The target is a CheW-like domain-containing protein from Pseudomonadota, possibly just one domain of it. Its binding site combines strands, loops and a little helix, with both hydrophobic and polar side chains.

Target sequence: MRVGGELWLLGLNEVGEVIPPPAITPVPLTRHWFRGLTNIRGNLYTVVDFSAFLGGEPTPNTADTRLLLVGERYGVNTALLVHRMLGIRHIEQFQQQHSGGERPWEVAHYVDQEGRLWRELEMSALVYHNDFLQSAA

The starting design, a helical minibinder of 69 residues: SWNNLSRRQKIVIRRYRRLFRAVKKAGVNQQLALILEHLIKALETAKDGDVDFPAHEKVLRPVEKAYLN

Predicted complex (target, then binder):
């Protein structure tokens, strides 16, 4: 998936669903990266702009913008707003690099056949992290 | 304190408190529970004239529908 100017890998078992973003209701007194609330088939989700959360530019509302629902295995109704989903990749398409970056949820780096850097997301490290949970301003 | 709050502040705070308890009991969104707790505390210390009541109504309606219906 594309998040701002970065490329991120996510295990298929870590995502519940990917949809075009529905209407999002802003919440007063929240961080700029907290986009608000949305109802998806009767379930209310908190929506986080993942690029903005990482310190990048706000995610625009384009035809490519997607809402990534966090899988039920984490017991959270949270969704990530991302710039674009780039489809399924197979591990054979990558060369694994050293361990990940400075972020706790950035657990590994990979390079694709075009030389692009991909960052592996550990969803549990993200959605349970105090910086993510503390979305009030 | 509570006695210094306007009637409409008290109504909004009570609605958020009910939601906070329901969201905590459901246990499916700790992030939302923390936001609701913060909104309650902010409303308990705000002056009536500084409160954006329409914005709170926009939040309250969908959350009440999701957790209390």
């Amino acid at each position: 998936m594309r998040v701002g100017g970065e490329l991120w890998l996510l295990g298929l078992n870590e995502v519940g669903e990917v949809i075009p973003p529905p209407a999002i209701t802003p919440v007063p007194l929240t961080r700029h990266w907290f986009r608000g609330l949305t109802n998806i088939r009767g379930n209310l989700y908190t929506v986080v702009d993942f690029s903005a959360f990482l310190g990048g530019e706000p995610t625009p509302n384009t035809a490519d913008t997607r809402l990534l629902l966090v899988g039920e295995r984490y017991g959270v109704n949270t969704a990530l707003l991302v710039h674009r989903m780039l489809g399924i990749r197979h591990i054979e398409q990558f060369q694994q690099q050293h361990s990940g970056g400075e972020r706790p949820w950035e657990v590994a780096h990979y390079v694709d056949q075009e030389g692009r850097l991909w960052r592996e997301l550990e969803m549990s490290a993200l959605v349970y992290h105090n910086d993510f949970l503390q979305s009030a301003a | 304190s509570w006695n210094n709050l306007s009637r409409r502040q008290k109504i909004v705070i009570r609605r958020y408190r009910r939601l906070f308890r329901a969201v905590k009991k459901a246990g499916v969104n700790q992030q939302l529970a923390l936001i609701l707790e913060h909104l309650i505390k902010a409303l308990e210390t705000a002056k009536d004239g500084d409160v954006d009541f329409p914005a709170h109504e926009k939040v309250l309606r969908p959350v009440e529908k999701a957790y209390l219906n």

All structures and binding outcomes here come from computer models of the interface, not from measurement. Each design is made from, and compared with, the best so far, called the incumbent. Substitutions are always in the binder, and target residues are marked as such.

## Design 1

Q: Would the Q31→K/Y67→R variant bind the target better or worse than the incumbent?

A: Far worse, by prediction. In helix 2, Q31 hydrogen-bonds to target T46 and the backbone of target F132. Lysine keeps the backbone bond but trades the other for one to target S135. In helix 3, Y67 rests on target L44, whereas arginine finds no stable partner. The binder shifts, and its V28 and N29 lose their hydrogen bonds to target N77. Neither substitution can be blamed alone.

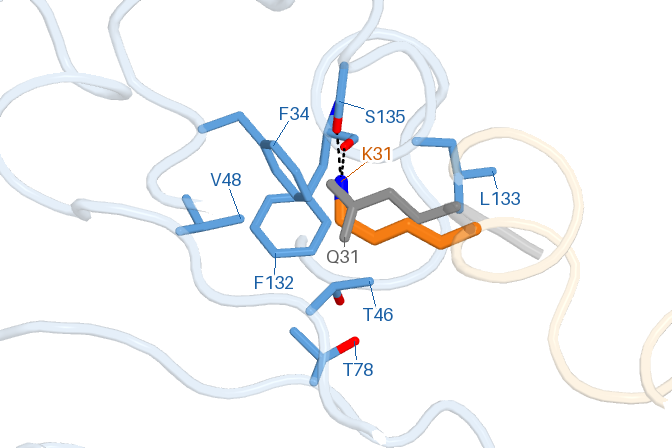
Q31→K near target T46, F132 and S135, with the old side chain gray, the new one orange and target residues blue. The close-ups each come from a single predicted structure, whose polar contacts are dashed; some don't hold up in repeat predictions, and the text doesn't count them.

## Design 2

Q: What does L32→Q/K58→W do to affinity for the target?

A: It sharply reduces predicted affinity. L32 in helix 2 lies against target L37, while glutamine turns to target L44 and bonds to its backbone. K58 in helix 3 only grazes target T25, while tryptophan reaches target A23, T38 and N39. The binder moves, separating Q31 from target F34 and breaking V28's backbone bond to target N77. The new contacts may come at the expense of a better placement.

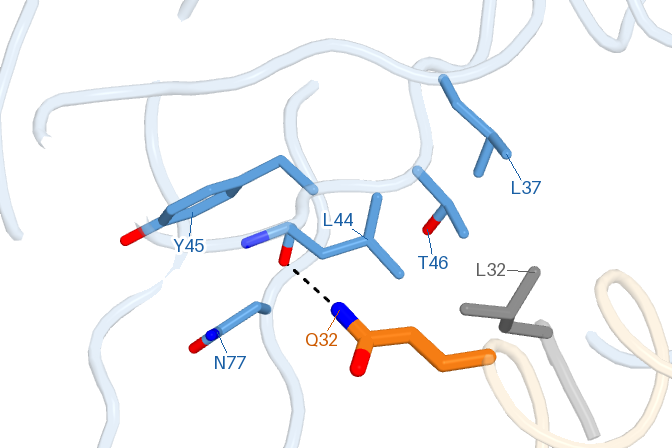
L32→Q beside target L37, L44 and T46.

## Design 3

Q: How is binding affected by V59→F?

A: Very negatively, in the model. V59 in helix 3 touches target V27. Phenylalanine adds target P28 and L37, but N29 loses its hydrogen bond to target T46. The ring is probably too bulky to fit without disturbing other parts of the interface.

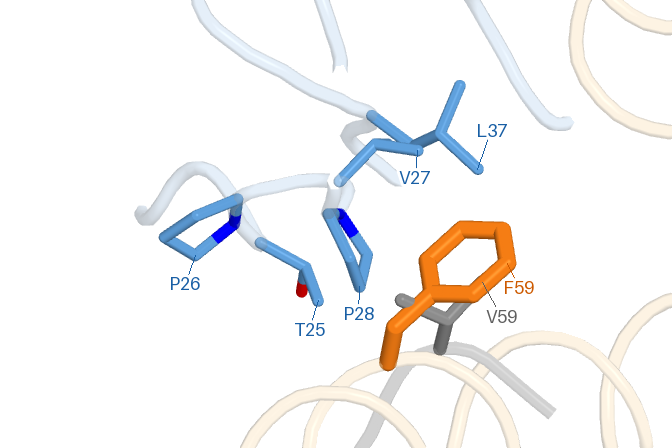
V59→F with target V27, P28 and L37.

## Design 4

Q: Does V59→I weaken the interaction between binder and target?

A: Yes, it weakens the predicted interaction. Isoleucine keeps target V27 and reaches target P28, but H56 loses its contact with that proline and A66 leaves target L44. Even one extra carbon appears to crowd this spot.

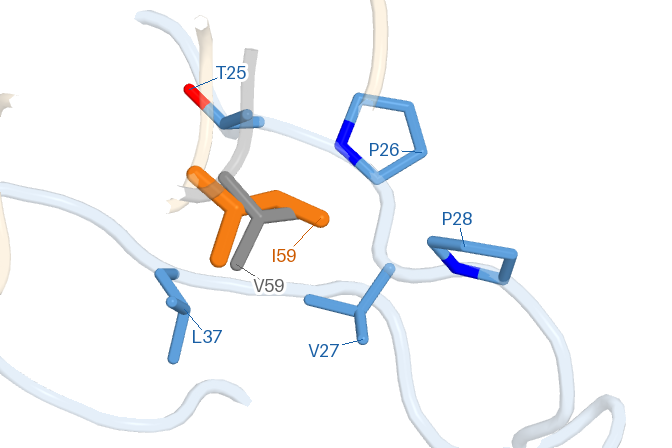
V59→I next to target V27 and P28.

## Design 5

Q: Would H56→I/Y67→R bind better or worse than the incumbent?

A: It is predicted to bind far worse. H56 sits against target P28, which isoleucine hardly reaches. Further along helix 3, arginine exchanges tyrosine's contact with target L44 for hydrogen bonds to the backbone of target R41 and G42. Those bonds may be poor compensation for two rings lying on nonpolar surface, though the two effects are not separated.

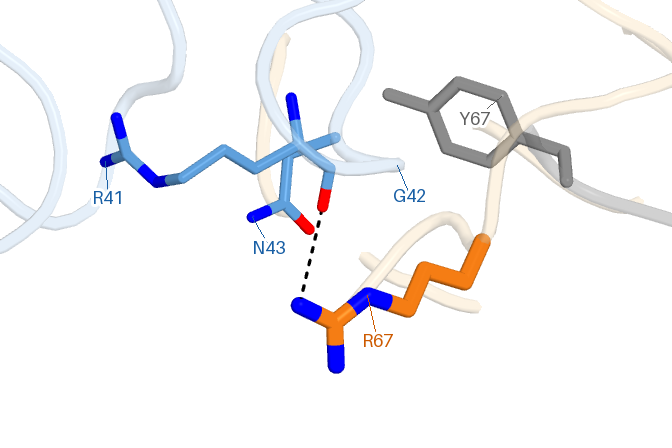
Y67→R near target R41, G42 and N43, with the old binder overlaid on the new pose.

## Design 6

Q: What does N29→H do to affinity?

A: It reduces computed affinity. N29, in the loop before helix 2, hydrogen-bonds to target T46 and the backbone of target N77. Histidine bonds instead to the target's N77 side chain and L44 backbone, and Y67 comes off target L44. The smaller amide seems to fit this junction better.

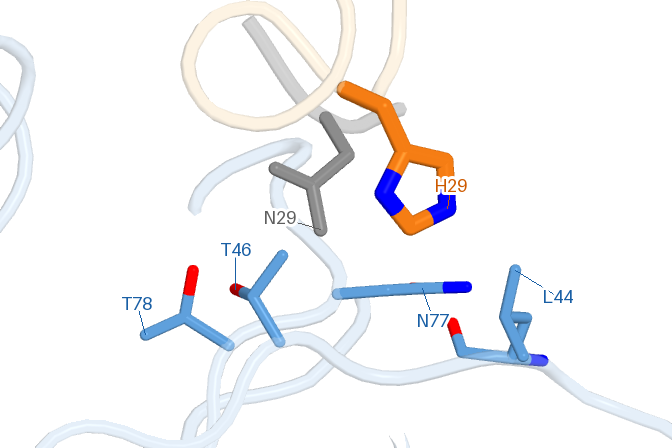
N29→H among target L44, T46 and N77.

## Design 7

Q: How does binding respond to N3→H?

A: It doesn't, really: predicted binding is about the same. This loop position has no lasting contact with the target as either residue, which probably explains its indifference. The substitution is not kept.

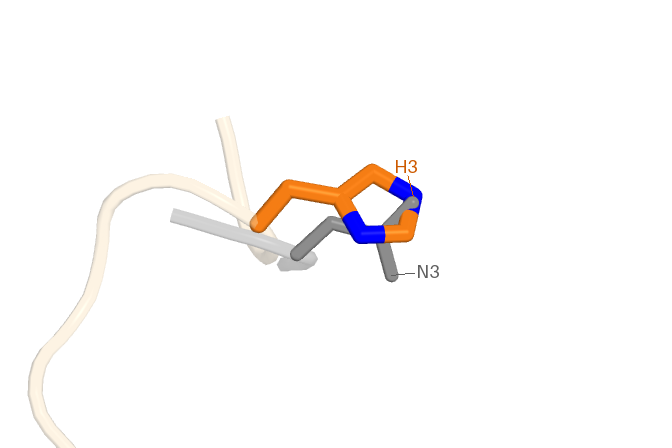
N3→H, with no target residue close enough to draw.

## Design 8

Q: Does H38→P weaken the interaction?

A: Yes, the modelled interaction weakens. Both residues touch target A136, but with proline, L39 loses target L29, A66 loses target L44, and N29 no longer bonds to target T46. Proline lacks the backbone NH that a helix uses for hydrogen bonding, so it may distort helix 2 from within.

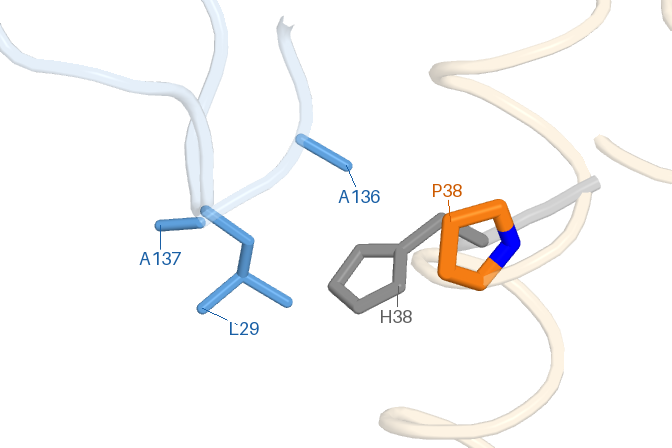
H38→P near target L29, A136 and A137.

## Design 9

Q: Would the Q31→M/A66→M variant bind better or worse than the incumbent?

A: Worse, according to the prediction. M31 lies among target F34, V48, F132 and L133, but gives up glutamine's hydrogen bonds. In helix 3, M66 keeps alanine's contact with target L44 and spreads to target N39, G42 and N43. Meanwhile Q30 loses target L133 and I35 loses target T30. Extra packing may not repay the missing polar bonds, although either substitution could be responsible.

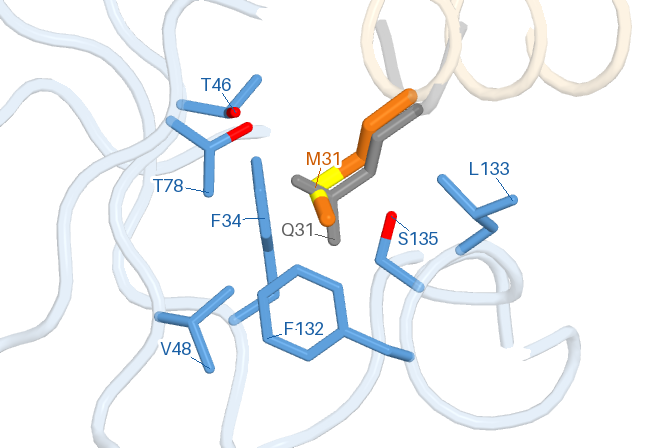
Q31→M amid target F34, T46, V48 and F132.

## Design 10

Q: What does Q31→I/I35→V do to affinity?

A: It lowers expected affinity. I31 touches target T46, T78, F132 and L133, but loses target F34 and has no side-chain group for hydrogen bonding. One helical turn on, shortening I35 to valine keeps target F34 but drops target T30. Either loss could contribute.

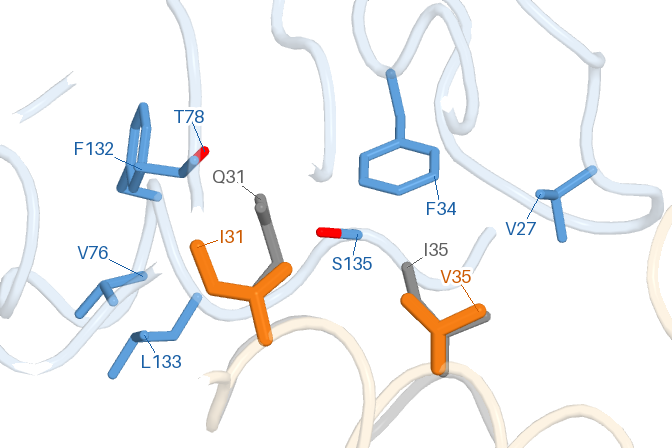
Q31→I/I35→V with target F34, T78, F132 and L133.

## Design 11

Q: How is binding affected by Q30→P/Q31→R?

A: Positively, in the prediction, and this design becomes the incumbent. Arginine preserves glutamine's hydrogen bonds to target T46 and the F132 backbone, and adds bonds to target T78 and S135. Its long stem suits the hydrophobic surroundings, while its tip can donate to several oxygens at once.

P30 keeps the contact with target L133 and adds target V76. It sits at the start of helix 2, where proline is generally easier to accommodate than mid-helix. N29 gives up its bonds to target T46 and N77, so these appear dispensable here. The credit belongs to the pair, and both substitutions are carried forward.

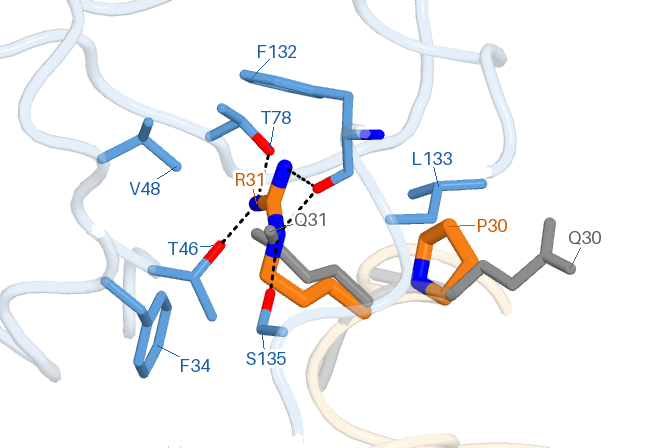
Q30→P/Q31→R with target T46, T78, F132, L133 and S135.

## Design 12

Q: Does L32→M/A66→S weaken the interaction?

A: Yes, the predicted interaction is much weaker. In the incumbent, L32 only brushes target L37, L44 and T46, while methionine presses against target L44, Y45 and T46. The polar serine loses alanine's contact with target L44. The binder repositions, costing P30 its contact with target V76, and R31 both target F34 and its bond to target T46. Disturbing the start of helix 2 plausibly accounts for the drop.

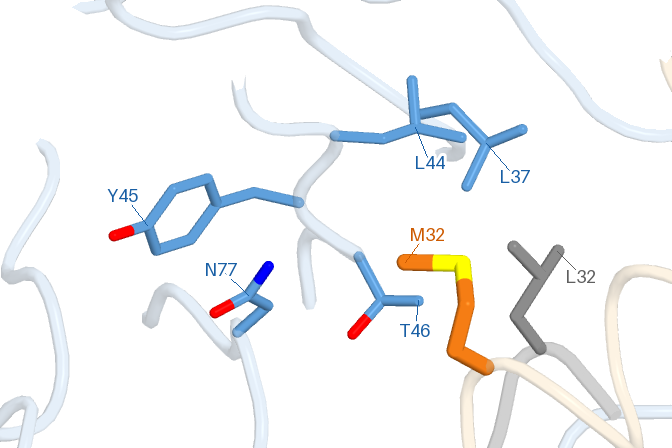
L32→M beside target L44, Y45 and T46.

## Design 13

Q: Would A42→Q/K58→E bind better or worse than the incumbent?

A: Worse, as modelled. In helix 2, glutamine makes fuller contact with target L29 than alanine does, while position 58 skims target T25 before and after its charge is reversed. These contacts do not explain the decline.

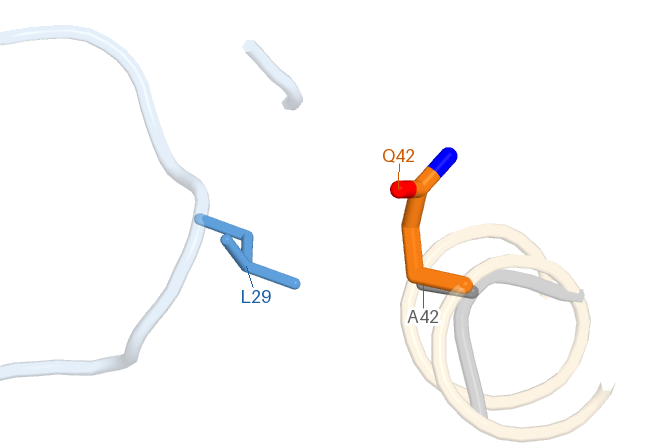
A42→Q next to target L29.

## Design 14

Q: What does V28→N do to affinity for the target?

A: It raises predicted affinity, so N28 joins P30 and R31 in the incumbent. At this loop position, valine and asparagine both lie against target N77 and make the same backbone-to-backbone hydrogen bond with it. The contacts offer no explanation, though asparagine might adopt the loop's shape more readily than branched valine.

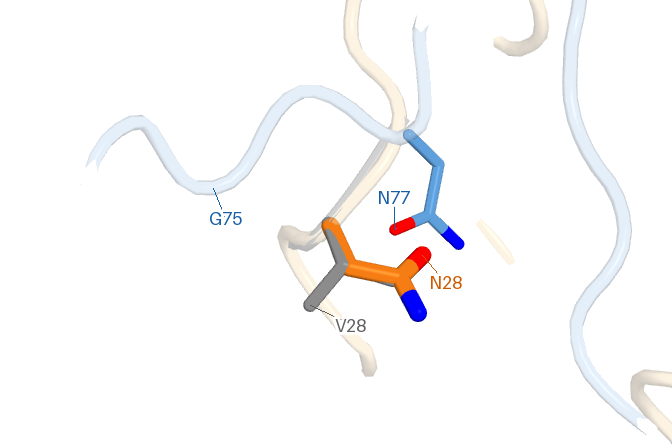
V28→N near target G75 and N77.

## Design 15

Q: How is binding affected by L39→S/V63→L?

A: Negatively, with a large predicted loss. In helix 2, L39 meets target L29, which the short, polar serine scarcely touches. In helix 3, L63 keeps valine's contact with target L44 and adds target L37. N28 also stops resting against target N77. Lost hydrophobic cover, added bulk or both could be at fault.

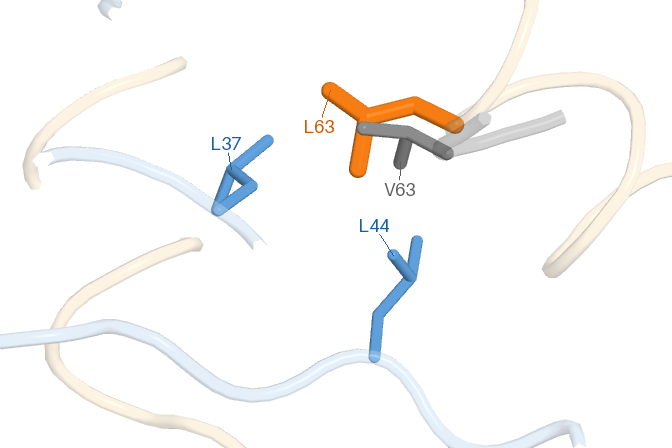
V63→L with target L37 and L44.

## Design 16

Q: Does V59→I weaken the interaction when the binder carries N28, P30 and R31?

A: Yes, the computed interaction weakens here too. As in design 4, isoleucine extends from target V27 to target P28, and H56 loses its place on that proline. The repeat supports the idea that a larger residue 59 displaces a useful neighbour.

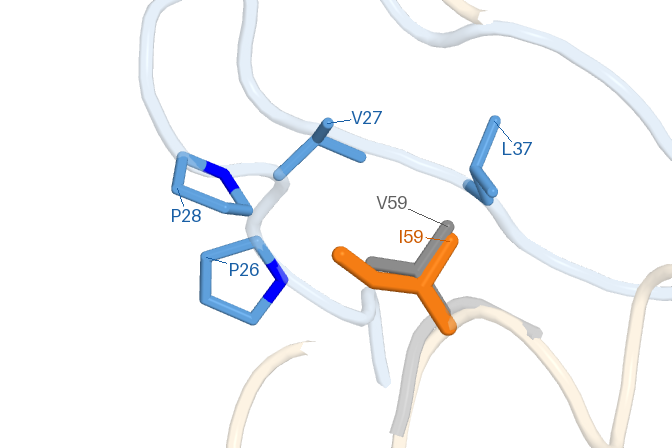
V59→I beside target P26, V27 and P28.

## Design 17

Q: Would the R14→K/P30→K variant bind better or worse than the incumbent?

A: It is expected to bind worse. Position 14 in helix 1 has no consistent target contact either way. K30 retains proline's contact with target L133 but loses target V76, although N29 regains its bond to the backbone of target N77. Removing proline is the likelier cause, but that substitution is not tested alone.

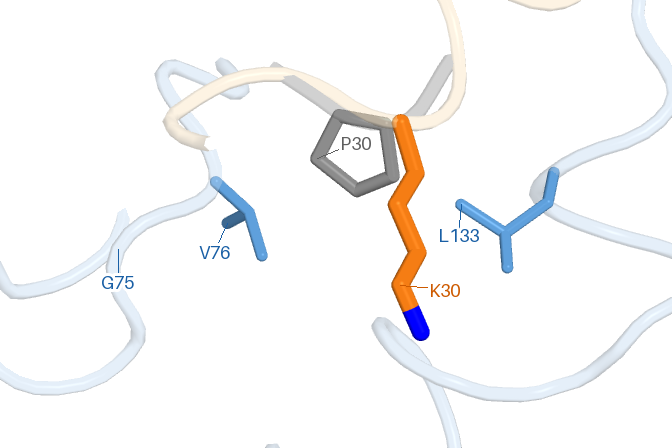
P30→K near target G75, V76 and L133.

## What the target wants

The best design overall is design 14, which carries V28→N/Q30→P/Q31→R. It is predicted to bind far better than the start, and its interface is modelled with confidence.

Final sequence: SWNNLSRRQKIVIRRYRRLFRAVKKAGNNPRLALILEHLIKALETAKDGDVDFPAHEKVLRPVEKAYLN

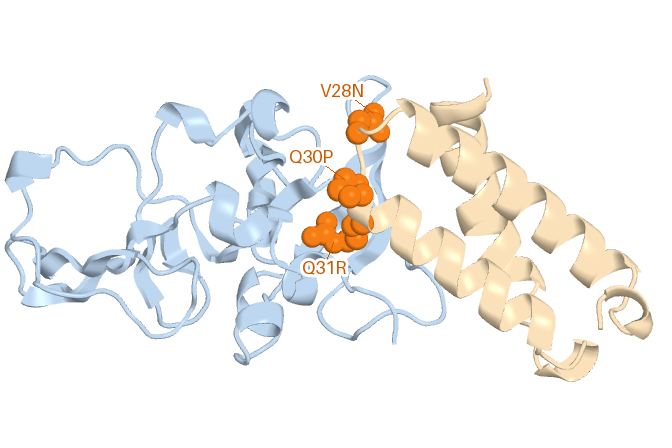
The whole final complex, with the target pale blue, the binder pale orange and the side chains of V28→N/Q30→P/Q31→R as orange spheres.

The predictions favor an interface centred on the start of helix 2. Binder position 31 does best with a side chain that both packs and donates hydrogen bonds: arginine lies against target F34 and L133 while bonding to target T46, T78, S135 and the F132 backbone. It is favored together with P30, which covers target V76 and L133. In the preceding loop, asparagine is preferred at both 28 and 29, next to target N77.

Around this centre, the favored design keeps largely nonpolar packing. In helix 2, L34 meets target L133, I35 target F34, H38 target A136, and L39 target L29. In helix 3, H56 meets target P28, a compact V59 meets target V27, and V63, A66 and Y67 gather around target L44.

The clearest things to avoid, each predicted to weaken binding on its own, are a larger residue at 59, proline at 38 and histidine at 29. Designs that put a nonpolar residue at 31, replace L32 or Y67, or place serine at 39 or 66 are also disfavored, though that evidence comes only from paired substitutions. Added contacts alone are no guarantee: the predictions favor side chains that fit while leaving both helices seated on the target.